# Fitting a nanobody to a DUF5076 protein

The surface this nanobody covers combines helices, a strand and adjoining loops of its target, a DUF5076 domain-containing protein from Nitrobacteraceae.

Target sequence: MSIFKGTRSIDGVRVTVDGQPLDHVLHIRTYGSGFFEWSYEGDEPMQLSLAILNEYYGDQQKALSMTERFMKEIVANFDNDWVMTSEDIRTALLQMHPISTDASVR

Starting nanobody: EVQLLESGGGEVQPGGSLRLSCAASGFAFSLYFMSWYRQAPGKQREWVSTISLGGSTEYAESVKGRFTISRDNAKNTLYLQMSSLRAEDTAVYYCARPKRFQLNPPSEDGLVWGQGTLVTVKP

Folding the sequences together gives this model.
């Protein structure tokens, strides 16, 4: 089980997975500036969505396929500080694709 | 038109048990953390417990080991199982939808909460 956390401060934003900085995964795809943002729909929230999903799935193609929907339903609705576990992510994704539970295998 | 409808409150003896339910409608329940709060007469509303989407829980120290929060996403229902009840547990209990993905919400701003259900623990 992994724990994803985001915080916003006067010094900017910080996103971690299990206490370590989350990789922006710019090599997979860069949206806009490549920075992480949340609480709205846009390129930087897309980047955060991709980074979270890549860490969760361990599969670039699967992460890319869900990036926009996860951005719109989850990342765009974060407040300044947020926490999600891998089980929270799994539960959210099941709601988005109820018949695709087995498709998490690819 | 978010609605949260609590039920299951009542009068109970010390050491007794009650199970509270909260029927949720008007939003995608399974995509929200959900909380219980309570307010005793003449006191500030206090946080009781929060449950995440995937079932991670946190509790106020005053209720740990005695209260259990749970949810049924298929039924859009939040529960609070209360046991070993004490006189100080007497309060109106509120189901709440936090605005944020946080297990221990920092404030009551932006909460959506219901009408409440009264729990009375008799001396």
């Amino acid at each position: 089980m992994s724990i994803f956390k985001g915080t916003r401060s006067i010094d900017g934003v910080r996103v971690t997975v299990d206490g370590q900085p989350l990789d922006h995964v710019l090599h997979i795809r860069t949206y806009g500036s490549g920075f992480f943002e949340w609480s709205y729909e846009g390129d930087e929230p897309m980047q955060l969505s991709l980074a979270i999903l890549n860490e969760y799935y361990g599969d670039q193609q699967k992460a890319l396929s869900m990036t926009e929907r996860f951005m719109k339903e989850i990342v765009a609705n974060f407040d300044n500080d947020w926490v999600m576990t891998s089980e929270d992510i799994r539960t959210a994704l099941l709601q988005m694709h109820p018949i695709s539970t087995d498709a998490s295998v690819r | 038109e978010v609605q949260l409808l609590e039920s299951g409150g009542g009068e109970v003896q010390p050491g007794g048990s009650l199970r509270l339910s909260c029927a949720a409608s008007g939003f995608a329940f399974s995509l929200y953390f959900m909380s219980w709060y309570r307010q005793a007469p003449g006191k500030q509303r206090e946080w009781v417990s929060t449950i995440s989407l995937g079932g991670s829980t946190e509790y106020a120290e005053s209720v740990k080991g005695r209260f259990t929060i749970s949810r049924d996403n298929a039924k859009n229902t939040l529960y609070l199982q209360m046991s070993s009840l004490r006189a100080e547990d007497t309060a109106v209990y509120y189901c709440a939808r936090p605005k944020r993905f946080q297990l221990n919400p920092p404030s009551e701003d932006g909460l959506v909460w219901g009408q409440g259900t009264l729990v009375t623990v008799k001396p």

All structures and binding effects here are computed rather than measured. Numbering runs sequentially along each chain, without an antibody scheme. Substitutions are always in the binder, and each variant is built from, and compared with, the running best.

## 1. F33L and Q102Y

What do F33L and Q102Y do to the interaction?

They are predicted to loosen it greatly. Originally, Phe33 in CDR1 grazes target Val83 and Asp88, while Gln102 in CDR3 rests against target Asp81 and hydrogen-bonds to its backbone. The variant cannot be placed reliably, so neither substitution can be singled out.

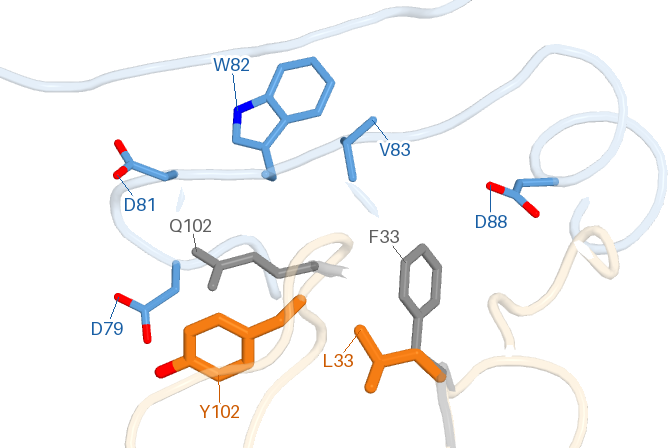
Q102Y and F33L are overlaid on the earlier pose near target Asp81, Val83 and Asp88, with old side chains gray, new ones orange and target residues blue. Each close-up shows one of several predicted models, with close polar atoms joined by dashes; the text counts only contacts that most of the models share.

## 2. L53F and L103F

Are L53F and L103F likely to hurt the interaction?

Yes, according to the prediction. Leu53 in CDR2 lies against target Asp88 and Thr91, and Leu103 in CDR3 brushes target Val83. Rigid rings may fit less readily than leucines, although no dependable pose shows how.

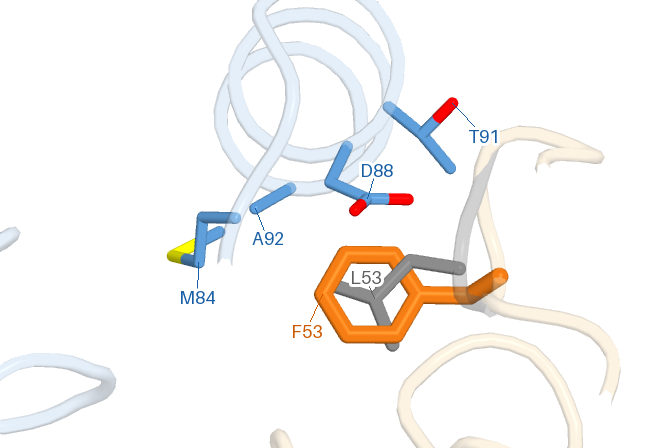
L53F appears with target Met84, Asp88, Thr91 and Ala92.

## 3. G54H and K99T

How do G54H and K99T affect binding?

They impair predicted binding. The backbone of binder Gly54 hydrogen-bonds to target Asp88, whereas Lys99 in CDR3 hardly reaches target Asn77. Histidine might crowd CDR2, but the new contacts are uncertain and removing lysine's charge could also matter.

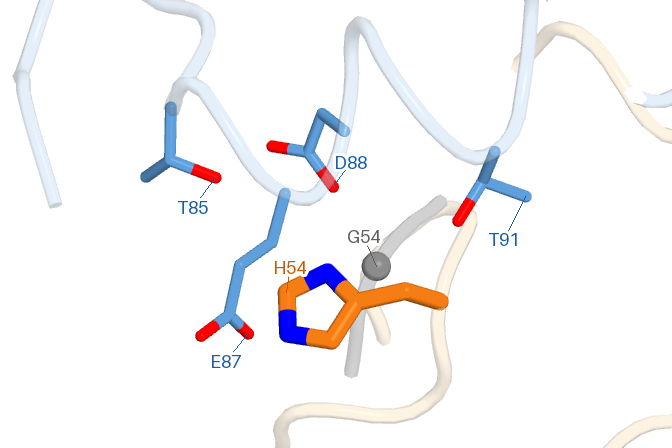
G54H is shown beside target Thr85, Glu87, Asp88 and Thr91.

## 4. F33K and Q102Y

With F33K and Q102Y, is binding tightened or loosened?

Greatly loosened in the model, with no trustworthy pose. Lysine brings charge to a position near the target's nonpolar Val83, and tyrosine may sacrifice the bond to target Asp81. Variant 1 shares Q102Y, but both also remove binder Phe33, leaving the cause open.

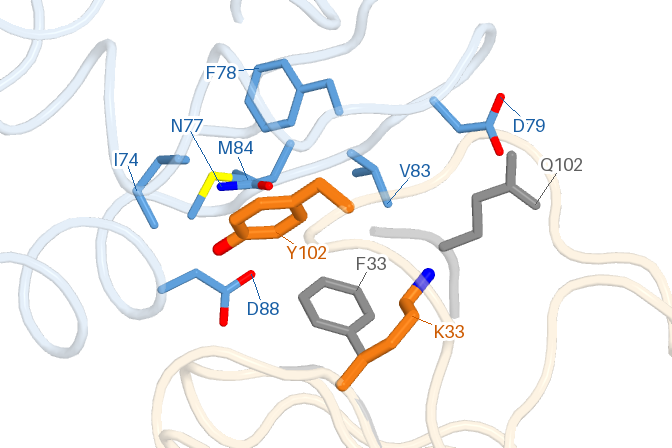
Q102Y and F33K are overlaid on the earlier pose near target Asp79, Val83 and Asp88.

## 5. G54K and F101L

Is complex formation favoured or disfavoured by G54K and F101L?

It is predicted to be strongly disfavoured. Binder Phe101 nestles among target Ile74, Asn77, Phe78 and Met84. Leucine may underfill that patch, while lysine may crowd CDR2 despite complementing the charge of target Asp88. The new arrangement is unresolved.

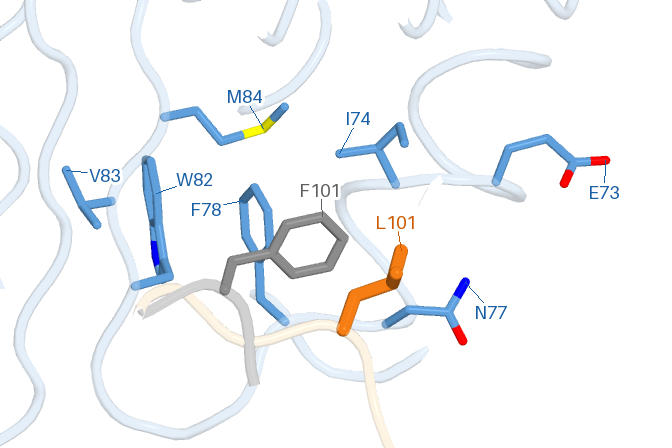
F101L is overlaid on the earlier pose among target Ile74, Asn77, Phe78 and Met84.

## 6. S30N and S56T

What happens to the interaction with S30N and S56T?

Nothing notable is predicted. Both serines only skim the target. Asn30 in CDR1 now hydrogen-bonds to target Gln95, and Thr56 in CDR2 leans on target Thr85, yet these contacts bring no clear benefit. The starting design remains the running best.

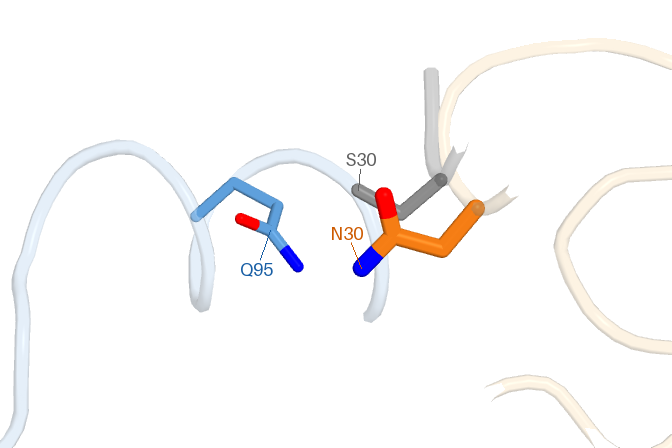
S30N is shown with target Gln95.

## 7. S52G and Q102K

Should S52G and Q102K help or hurt the interaction?

They are expected to hurt it badly. Glycine removes the hydroxyl that binder Ser52 offers target Asp88, and lysine may not reproduce glutamine's bond to target Asp81. Without a reliable pose, either could be responsible.

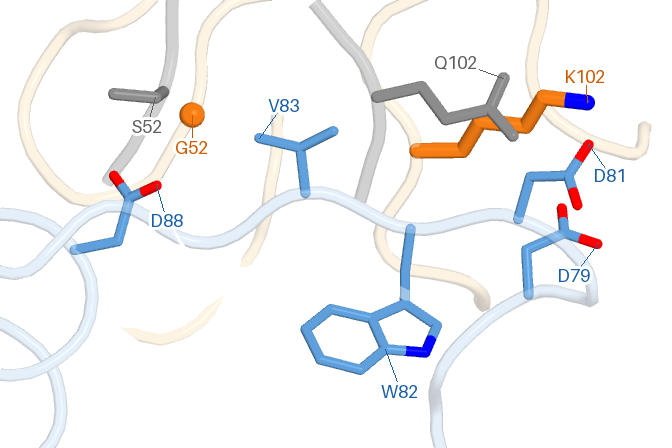
Q102K and S52G appear with target Asp79, Asp81 and Asp88.

## 8. G54S and Q102S

What do G54S and Q102S do to binding?

They enhance predicted binding, and both carry forward. Binder Ser54 keeps the backbone bond to target Asp88, adds a side-chain bond to it and contacts target Glu87. Binder Ser102 hydrogen-bonds to target Asp79 instead of Asp81. Small hydroxyl groups plausibly suit these carboxylates, though the credit cannot be divided.

Elsewhere, binder Arg100 gains backbone bonds with target Asn77 and Asp79, while binder Leu53 loses its bond to target Asp88.

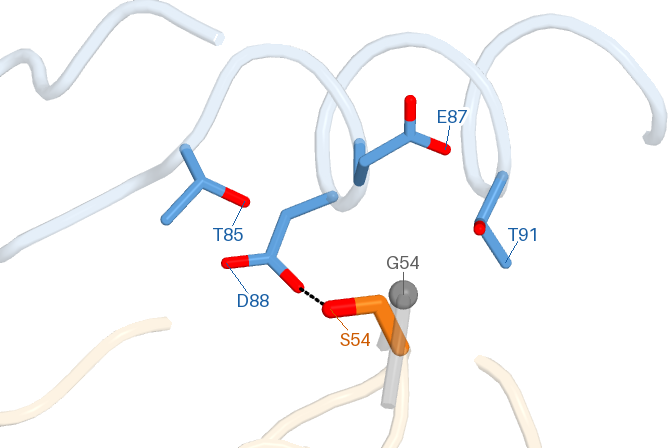
G54S is shown beside target Thr85, Glu87, Asp88 and Thr91.

## 9. T57A and N104R

Do T57A and N104R tighten or loosen binding?

They tighten it in the model and join the running best. Neither position touches the target steadily, before or after, so the effect may be indirect. Binder Leu53 regains its backbone bond to target Asp88, and binder Ser54 engages that aspartate more fully, although some other contacts disappear.

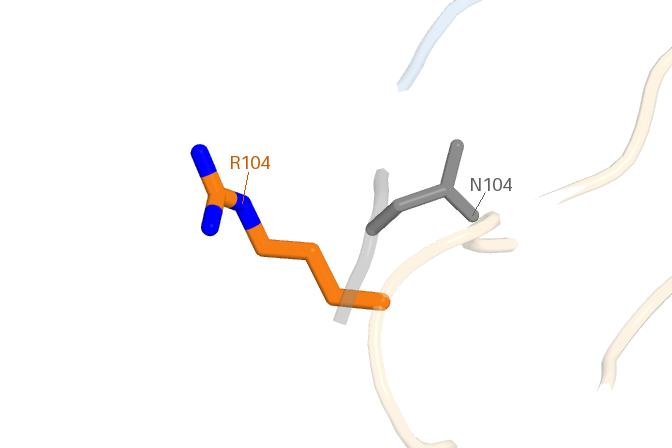
N104R is shown with no target residue close enough to draw.

## 10. S54Y and R100F

Do S54Y and R100F favour or disfavour complex formation?

They strongly disfavour it in the prediction, leaving the pose uncertain. Binder Arg100 hydrogen-bonds to the backbones of target Ser39 and Ala76, which a phenylalanine side chain cannot do. Tyrosine may also be too long to reproduce serine's bonds to target Asp88.

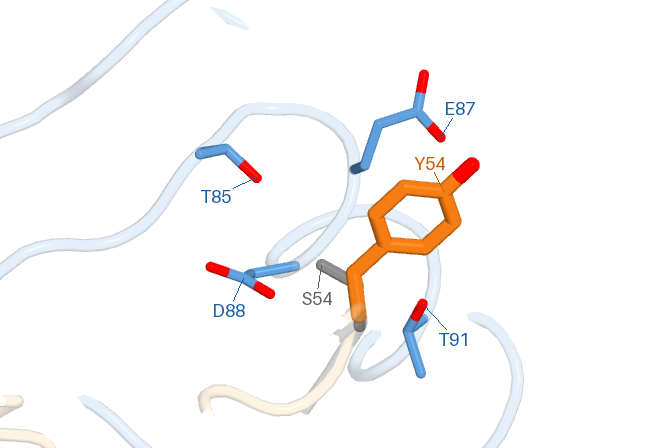
S54Y appears with target Thr85, Glu87, Asp88 and Thr91.

## 11. S30N and S56T

What do S30N and S56T do to the interaction now?

They loosen the modelled interaction greatly. Binder Asn30 again adds a bond to target Gln95, and position 56 still only grazes target Thr85. However, binder Arg100 loses its bonds to target Ser39 and Ala76, which may explain the decline. A pair that is neutral in variant 6 can thus be costly in another background.

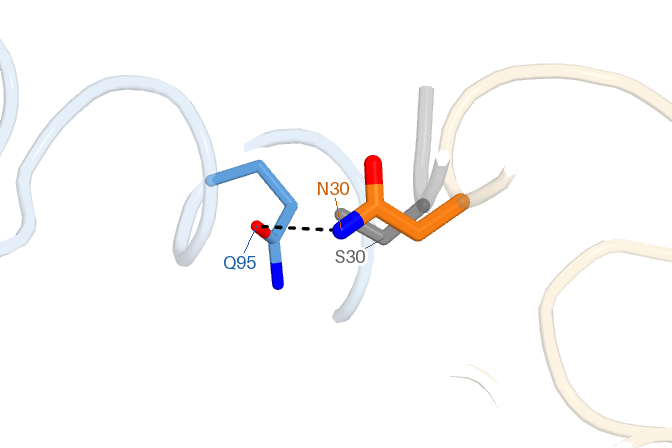
S30N appears beside target Gln95.

## 12. S30G and S52F

Is the interaction likely to suffer from S30G and S52F?

Yes, severely, the prediction suggests. Binder Ser30 rests on target Gln95, and binder Ser52 hydrogen-bonds to target Asp88. No convincing pose emerges, but losing the latter hydroxyl is a plausible cause shared with variant 7.

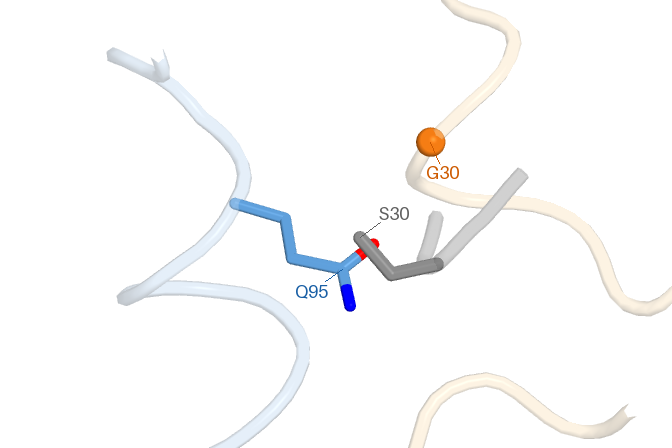
S30G is shown with target Gln95.

## 13. L31W and K99G

How does binding respond to L31W and K99G?

Predicted binding is greatly impaired. Binder Leu31 contacts target Ala92 and Gln95, whereas tryptophan trades Ala92 for target Glu73 and Met96. Binder Leu53 also stops packing against target Asp88, so the larger ring may shift the fit. Position 99 still brushes target Asn77, but glycine could make CDR3 too flexible.

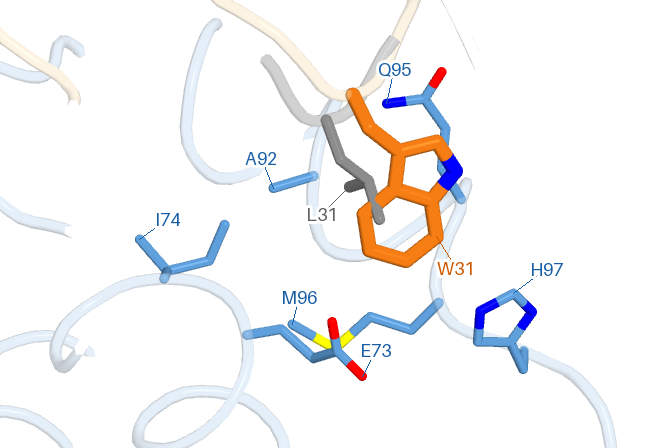
L31W appears among target Glu73, Ala92, Gln95 and Met96.

## 14. S52H and S54R

Is binding tighter or looser with S52H and S54R?

Far looser, as modelled. Both binder serines hydrogen-bond to target Asp88. The replacements cannot be located with confidence, but their bulk may outweigh any attraction to this acidic patch.

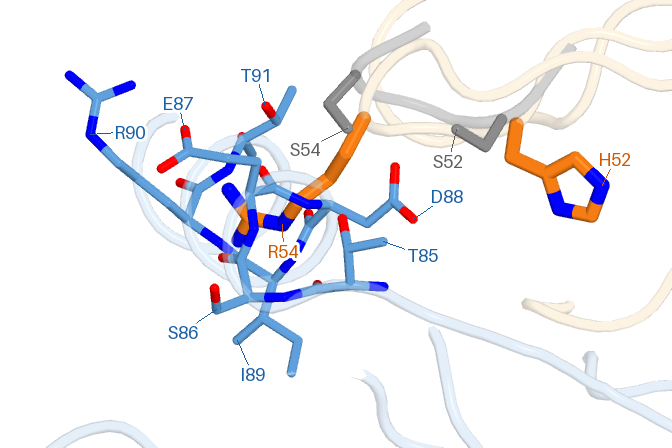
S54R and S52H are overlaid on the earlier pose near target Glu87, Asp88 and Thr91.

## 15. K99N and R100H

Is the complex more or less favoured with K99N and R100H?

Much less favoured, by computation. Position 99 remains marginal beside target Asn77. Binder His100 touches target Asp79 but lacks arginine's bonds to target Ser39 and Ala76, perhaps for want of reach. Binder Phe101 also exchanges backbone bonds with target Asn77 and Asp79 for bonding to target Val83.

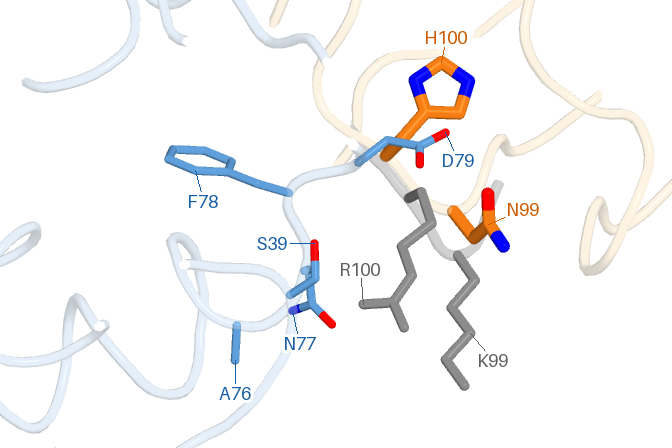
R100H and K99N appear with target Ser39, Ala76, Asn77 and Asp79.

## 16. S54G and S102Q

What effect do S54G and S102Q have on the interaction?

They are predicted to loosen it. Binder Gly54 retains only the backbone bond to target Asp88, binder Gln102 packs against target Asp81 instead of Asp79, and binder Arg100 releases target Ser39 and Ala76. This reversal of variant 8 supports the serines as a pair.

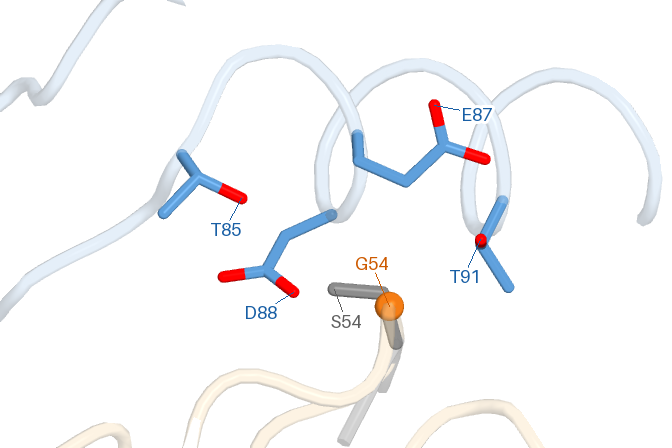
S54G is shown beside target Thr85, Glu87, Asp88 and Thr91.

## 17. F33Y and R104H

Are F33Y and R104H likely to hurt the interaction?

No, they are predicted to help, and both are kept. Where binder Phe33 merely grazes target Val83, tyrosine hydrogen-bonds to that strand residue's backbone, presumably through its added hydroxyl. Binder His104 lightly touches target Asp81, whereas arginine has no steady contact. Either could contribute, and the gain survives lost packing between binder Ser30 and target Gln95.

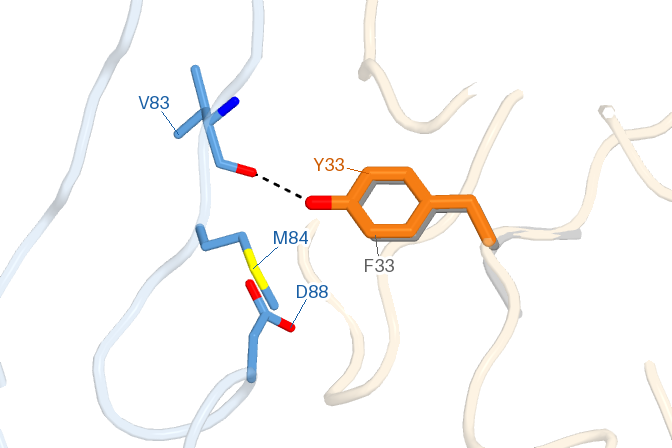
F33Y appears with target Val83, Met84 and Asp88.

## What the target wants

Variant 17 is the overall best, with a confidently modelled interface and far better predicted binding than the start. It carries F33Y, G54S, T57A, Q102S and N104H.

Final sequence: EVQLLESGGGEVQPGGSLRLSCAASGFAFSLYYMSWYRQAPGKQREWVSTISLSGSAEYAESVKGRFTISRDNAKNTLYLQMSSLRAEDTAVYYCARPKRFSLHPPSEDGLVWGQGTLVTVKP

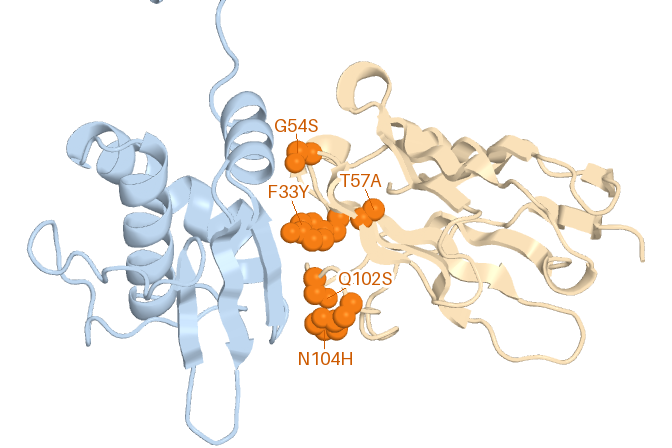
The final complex shows the target in pale blue and the binder in pale orange, with side chains that differ from the start as orange spheres.

In CDR2, the predictions favour small hydrogen-bond donors, Ser52 and Ser54, around target Asp88. Between them, aliphatic Leu53 lies against target Met84, Thr91 and Ala92.

In CDR3, they favour the long Arg100 reaching the backbones of target Ser39 and Ala76, aromatic Phe101 against target Ile74, Asn77 and Phe78, and compact Ser102 beside target Asp79. In CDR1, they favour Leu31 against the target's helices and Tyr33 bonding to target Val83.

The predictions argue against bulky residues at binder positions 52 and 54, even basic ones, and against replacing binder Arg100 or adding peripheral contacts at the expense of its bonds. Because every variant changes two positions, each single-residue preference remains an inference.